Designing a minibinder against GldC

How does a small protein grip the edge of a strand? This site on GldC, a bacterial gliding motility protein, presents backbone groups that need hydrogen-bond partners, set among greasy side chains and charged loops. A binder has to accommodate all three.

Target sequence: MTRKSEIKFVVELDEKKMPEKILWQADDAEFEGMKEAKTMMLALWDKDDSLTLGIDLWTKDMLVNEMNMHFYQMMLKLGETYRKSTSDNETAKMFDDFASEFADKVKLFEKK

Starting binder, 75 residues: NEYLPAYLGITIIQTLIFEDKSGKKYPVTIEVSHSIRGDDPEEYEEDIPQIIAKLFKEHRKKRKAVEKLAKKLLN

Predicted structure:
């Protein structure tokens, strides 16, 4: 028995072929239509060549403060993904610790 | 509350592990990438699939060159 689930990304481009709008949709019942994102960072492990393909897009709506928060949240997510995939809590914590160091460095939680 | 210029970036990154006669391991990371910022005055007319195909070609050439050099130096 094989089931198929689709995730769809649509990138609308301006006249210079730069991302103007990033839309996404997944097969699920929680929302209809497509949701909009300002940033998409995709990483794929190529099965045949054992390499990482990265695709990074963002629109001109993206703020520096939003990018800093996004990176912080991504570092925490990577730690959690590593924890779930390996059960190695000590190594996974390294991502959490680095995320905190990054947040301090970019002054993420400080008022302007 | 500064805005970033729009961005498109595609990267292929791979770490190869070479081994000498004594069993010592040497990691070598190779990277090929193509990126365009929205404030760049020059634009390529290639779209995302074309860029990806081009980068895989570049990656294969770079990988072959690195493997050839490693074979020569470690054998």
């Amino acid at each position: 028995m094989t089931r198929k689930s689709e995730i769809k990304f649509v990138v609308e481009l301006d006249e210079k072929k730069m991302p103007e709008k990033i839309l996404w949709q997944a097969d699920d019942a929680e929302f209809e239509g497509m949701k909009e994102a300002k940033t998409m960072m995709l990483a794929l492990w190529d099965k045949d060549d054992s390499l990482t393909l990265g695709i990074d897009l963002w629109t001109k709506d993206m703020l520096v403060n939003e990018m800093n928060m996004h990176f912080y949240q991504m570092m925490l997510k990577l730690g959690e993904t590593y924890r779930k995939s390996t059960s190695d809590n000590e190594t996974a914590k390294m991502f959490d610790d680095f995320a905190s160091e990054f947040a301090d460095k970019v002054k993420l939680f400080e008022k302007k | 509350n500064e805005y970033l210029p729009a961005y498109l970036g595609i990267t292929i990154i791979q770490t190869l592990i070479f081994e000498d006669k004594s069993g010592k391991k040497y990691p070598v990371t190779i990277e090929v990438s193509h990126s365009i910022r929205g404030d760049d005055p020059e634009e390529y007319e290639e779209d995302i699939p074309q860029i990806i195909a081009k980068l895989f070609k570049e990656h294969r050439k770079k990988r072959k060159a690195v493997e050839k050099l490693a074979k020569k130096l470690l054998n």

All structures and binding effects here are computed, not measured. Mutations are always in the binder, and each mutant is compared with its parent, the best design so far. Only improved mutants are carried forward.

Gly9 pairs its backbone with target Asp56. With tryptophan in place of Gly9, should we expect a better binder?

Prediction: No, expect a decline. The pairing survives, but binder Tyr7 loses target Asp56 and binder Ala6 loses target Thr59, suggesting that the bulky ring displaces its neighbours.

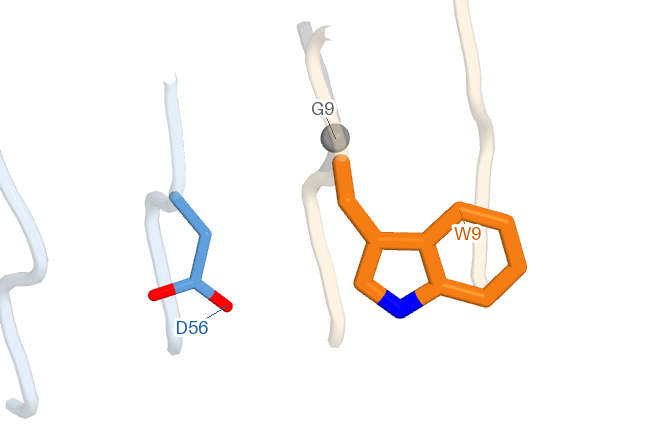
Tryptophan in place of Gly9 near target Asp56, with the old side chain gray, the new one orange and the target blue. The close-ups each come from a single predicted structure, whose polar contacts are dashed; only those that persist from model to model count as bonds in the text.

Tyr7 rests against target Asp56 and Trp58, while Glu45 makes a backbone hydrogen bond to target Lys17, which Glu46 grazes. Does putting phenylalanine in place of Tyr7, leucine in place of Glu45 and arginine in place of Glu46 compromise binding?

Prediction: Yes, it does. The Asp56 contact and the Lys17 bond both disappear, and either loss could matter.

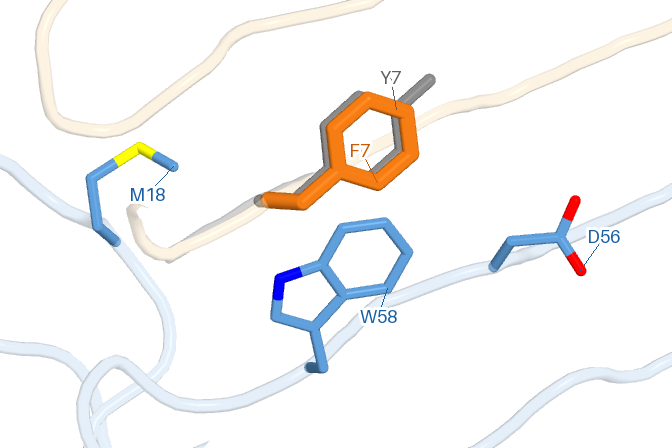
Phenylalanine in place of Tyr7, with target Met18, Asp56 and Trp58.

Leu8 touches target Leu57; Glu42 and Glu43 have no lasting target contact. How does recognition respond to alanine in place of Leu8, glycine in place of Glu42 and aspartate in place of Glu43?

Prediction: It looks essentially the same. The alanine meets target Pro19 and binder Ile10 gains target Ile55, perhaps offsetting the missing leucine.

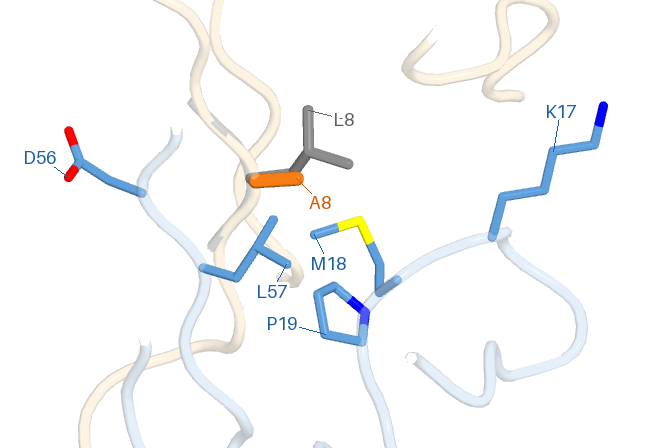
Alanine in place of Leu8, with target Pro19 and Leu57.

Return to Tyr7, lying against target Asp56 and Trp58. Should methionine in place of Tyr7, on its own, improve the binder?

Prediction: No, expect weaker binding. Methionine keeps both packing and backbone pairing with target Trp58 but, like phenylalanine, loses Asp56. Tyrosine's hydroxyl-bearing ring probably suits this partly polar spot.

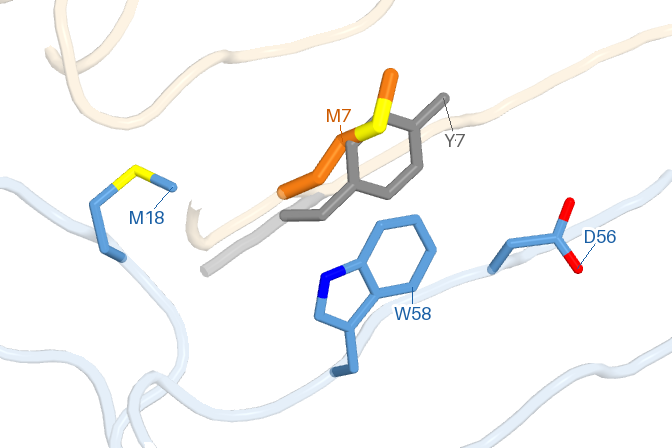
Methionine in place of Tyr7, with target Asp56 and Trp58.

Ala6 nestles among target Met18, Thr59 and Lys60, Glu43 is free of the target, and Ile52 brushes target Ile55. Does binding suffer with arginine in place of Ala6, leucine in place of Glu43 and leucine in place of Ile52?

Prediction: Yes, severely. Yet arginine adds a salt bridge to target Asp14 and a hydrogen bond to target Pro19, and the leucines reach target Met18 and Leu53. These gains leave the decline unexplained, though arginine may be costly to fit here.

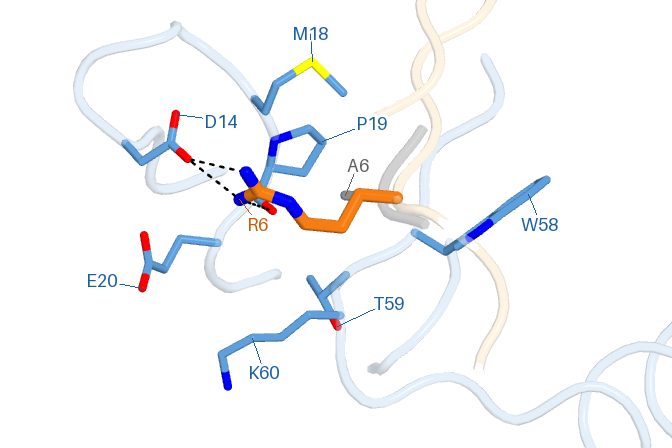
Arginine in place of Ala6, with target Asp14, Met18, Pro19, Thr59 and Lys60.

Glu43 sits in a loop without a steady target partner. What does methionine in place of Glu43 do for recognition?

Prediction: It stays about level. Methionine leans on target Lys16, but contact with that flexible side chain apparently adds little.

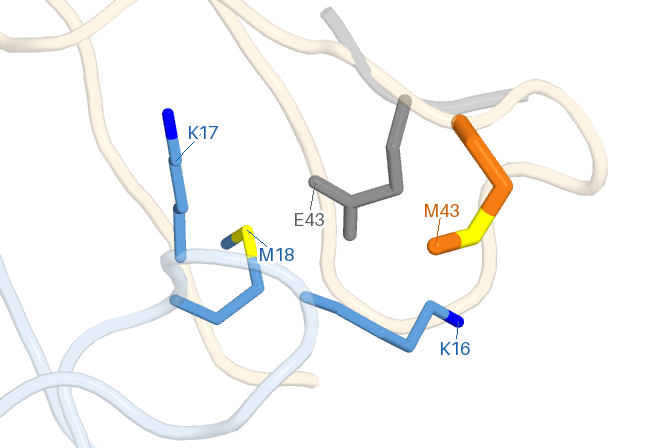
Methionine in place of Glu43, with target Lys16, Lys17 and Met18.

Asn1 hydrogen-bonds to target Asn65. If we introduce tyrosine in place of Asn1, should the binder improve?

Prediction: No, expect no meaningful change. The bond goes and tyrosine only skims target Leu63, so this terminal bond seems dispensable.

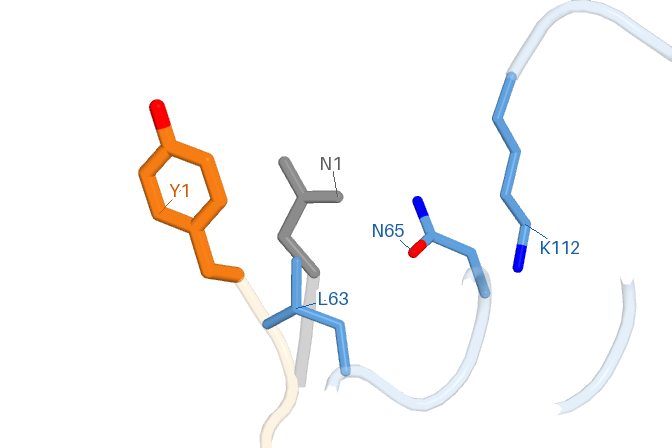
Tyrosine in place of Asn1, with target Leu63 and Asn65.

Glu2 pairs its backbone with target Val64, Ala6 contacts target Met18, Thr59 and Lys60, and Glu43 remains unengaged. Do aspartate in place of Glu2, isoleucine in place of Ala6 and aspartate in place of Glu43 compromise binding?

Prediction: Yes, greatly. The Val64 pairing holds, but isoleucine gives up alanine's contacts and binder Tyr7 loses target Asp56. A branched residue may fit poorly at position 6, although this mutant cannot isolate that.

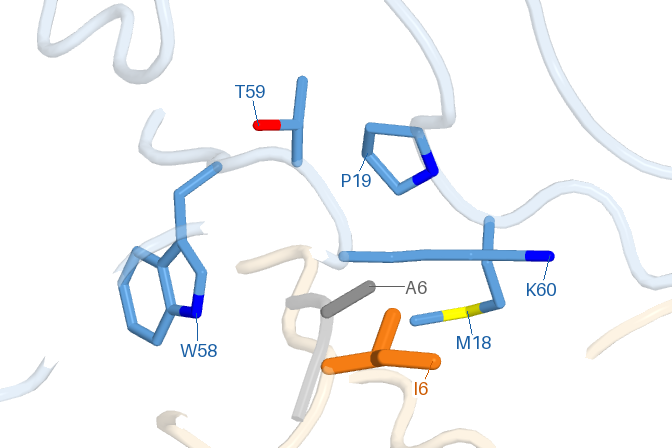
Isoleucine in place of Ala6, with target Met18, Trp58, Thr59 and Lys60.

Tyr7 contacts target Asp56 and Trp58, whereas Glu43 and Arg60 hold nothing on the target. How does recognition fare with isoleucine in place of Tyr7, glutamine in place of Glu43 and threonine in place of Arg60?

Prediction: It suffers badly. Isoleucine packs against target Met18 and Pro19 instead, and binder Leu4 and Pro5 lose their backbone bonds to target Met62 and Trp58. The binder's opening loop probably shifts.

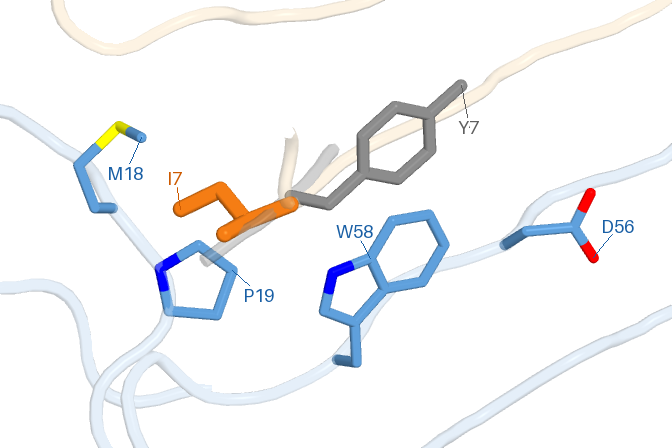
Isoleucine in place of Tyr7, with target Met18, Pro19, Asp56 and Trp58.

Gln14 hydrogen-bonds to the backbone of target Asp49 and Ser50 and, like His59, touches target Leu51; Pro41 has no steady contact. Should we expect improvement from glutamate in place of Gln14, aspartate in place of Pro41 and asparagine in place of His59?

Prediction: Yes, improvement is expected, and this mutant becomes the parent. Glutamate keeps target Leu51 but loses the hydrogen bonds, asparagine scarcely reaches that leucine, and aspartate finds no partner. The contacts do not explain the gain, and no single mutation can claim it.

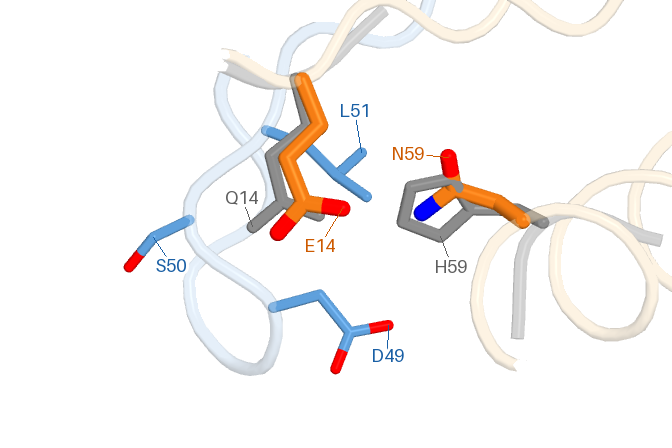
Glutamate in place of Gln14 and asparagine in place of His59, with target Asp49, Ser50 and Leu51.

Ile36, on the binder's second strand, lies against target Met18. Does arginine in place of Ile36 compromise binding relative to the new parent?

Prediction: No, it is an improvement, and the parent now includes it. Arginine retains the Met18 contact and hydrogen-bonds to the backbone of target Lys17. Its hydrocarbon stem likely does isoleucine's job while its tip adds a polar anchor.

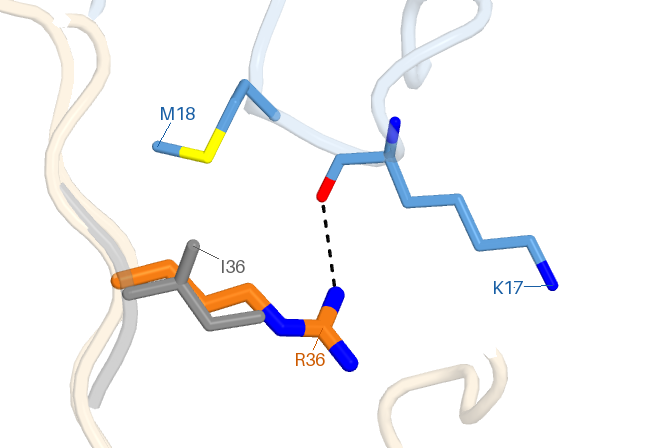
Arginine in place of Ile36, with target Lys17 and Met18.

Glu2 and Gly38 bond through their backbones to target Val64 and Lys16 respectively, and Ile10 skims target Leu53 through Ile55. What happens to recognition with isoleucine in place of Glu2, glutamine in place of Ile10 and glutamate in place of Gly38?

Prediction: It suffers. Despite new packing against target Val64, the Lys16 bond is lost, as is binder Asp47's salt bridge to target Lys17. The loop may need glycine's flexibility, though the other mutations could contribute.

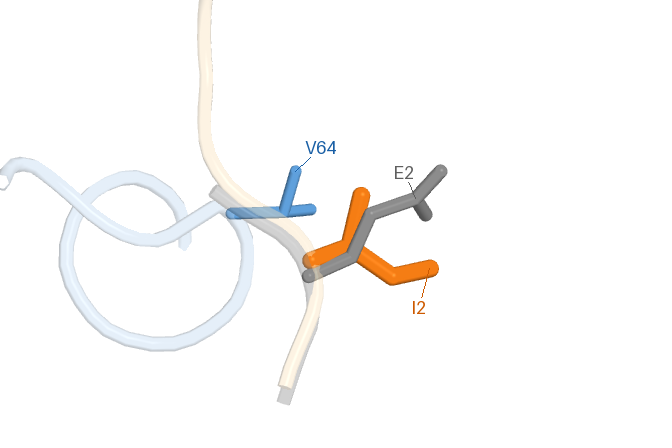
Isoleucine in place of Glu2, with target Val64.

Leu4 sits among target Trp58, Met62, Leu63, Val64 and Met67, while Tyr44 and Glu46 graze the target loop around Lys17. Should proline in place of Leu4, tryptophan in place of Tyr44 and glutamine in place of Glu46 help?

Prediction: No, expect a steep decline. Proline keeps only target Leu63 and Val64 and, lacking an amide hydrogen, loses the backbone bond to target Met62. That is the likeliest cause, since contacts at the other two positions hardly change.

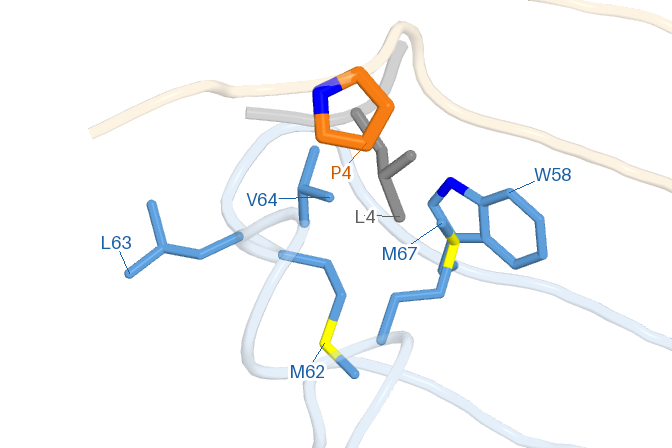
Proline in place of Leu4, with target Trp58, Met62, Leu63, Val64 and Met67.

Ile10 lightly touches target Leu53 through Ile55, and Ile12 presses on target Leu51, which Asn59 just reaches. Is binding compromised by tyrosine in place of Ile10, leucine in place of Ile12 and phenylalanine in place of Asn59?

Prediction: Yes, it is. The newcomers meet target Ile55, Leu53 and Leu51 respectively, but binder Phe56 loses target Asp46 and Leu51, and binder Arg36 loses its hydrogen bond. The added bulk may disturb the existing fit.

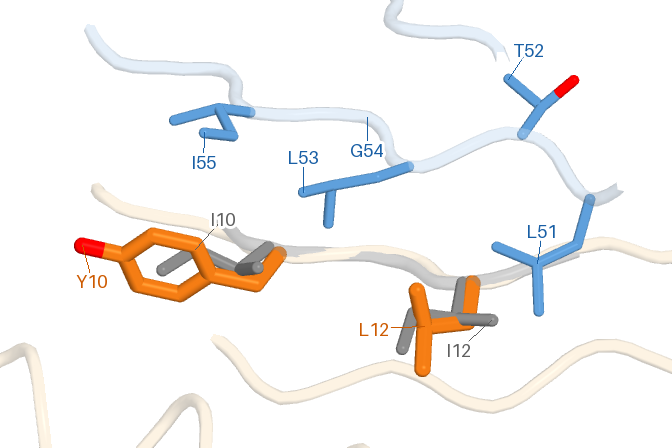
Leucine in place of Ile12 and tyrosine in place of Ile10, with target Leu51 through Ile55.

Glu45 bonds through its backbone to target Lys17. How does aspartate in place of Glu45 affect recognition?

Prediction: It looks much the same. The bond persists, presumably because it does not depend on side-chain length.

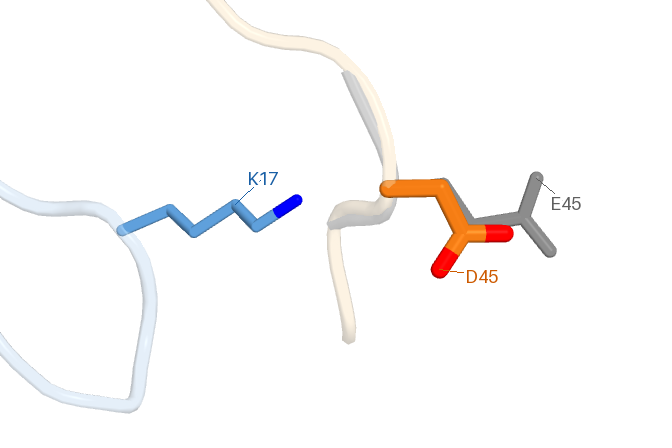
Aspartate in place of Glu45, with target Lys17.

Tyr7 still touches target Asp56 and Trp58, while Thr11 and Glu45 make backbone bonds to target Gly54 and Lys17. Would isoleucine in place of Tyr7, valine in place of Thr11 and methionine in place of Glu45 improve the binder?

Prediction: No, expect a large decline. All three keep their backbone bonds, but position 7 loses target Asp56, binder Leu4 loses packing with target Met62, and binder Asn1 and Gly38 lose hydrogen bonds. Removing tyrosine is again a plausible cause.

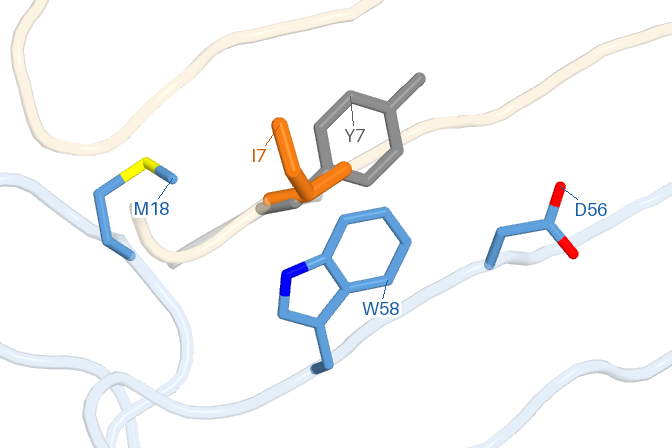
Isoleucine in place of Tyr7, with target Met18, Asp56 and Trp58.

Leu4 fills the greasy patch around target Trp58, Arg36 holds target Lys17 and Met18, and Glu45 also bonds to that lysine. Do glutamine in place of Leu4, glycine in place of Arg36 and aspartate in place of Glu45 compromise binding?

Prediction: Yes, binding weakens. Glutamine retains only target Trp58, and glycine hardly reaches target Met18. Because the aspartate is neutral in effect on its own, these two losses are the likely reason.

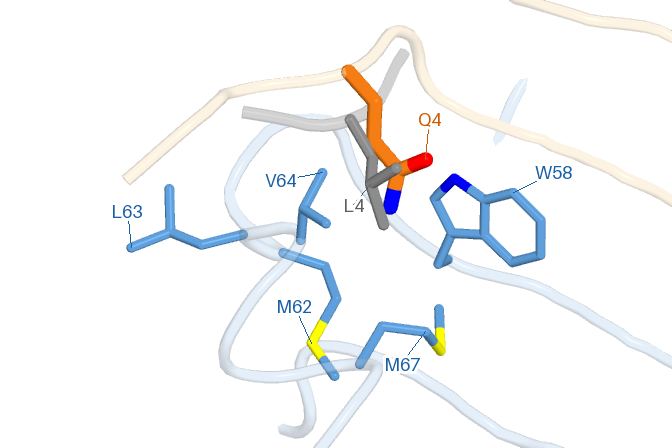
Glutamine in place of Leu4, with target Trp58, Met62, Leu63, Val64 and Met67.

The best design overall carries glutamate in place of Gln14, arginine in place of Ile36, aspartate in place of Pro41 and asparagine in place of His59. It is predicted to bind far better than the starting design, with a confidently modelled interface.

Final binder: NEYLPAYLGITIIETLIFEDKSGKKYPVTIEVSHSRRGDDDEEYEEDIPQIIAKLFKENRKKRKAVEKLAKKLLN

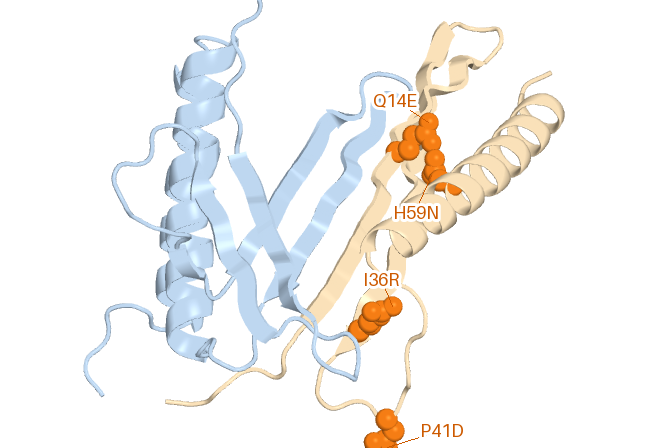
The final complex, with the target pale blue, the binder pale orange and the side chains that differ from the start as orange spheres.

What, then, does GldC want from a binder? The predictions favor a strand whose backbone, at binder positions 7, 9, 11 and 13, pairs with target Trp58, Asp56, Gly54 and Thr52. They favor leucine at binder position 4 for the hydrophobic patch, a small alanine at 6, tyrosine at 7 to span target Asp56 and Trp58, and glycine over tryptophan at 9. Binder Ile12 and Phe56 cover target Leu51, and arginine at 36 both packs against and hydrogen-bonds to the target loop at Lys17 and Met18. Binder Glu14, Asp41 and Asn59 are supported only as a group.

Binder positions 1, 8, 42, 43 and 45 tolerate at least some substitutions. The predictions discourage replacing Tyr7, and disfavor mutants with proline or glutamine at 4 or a larger residue at 6, even when new contacts appear.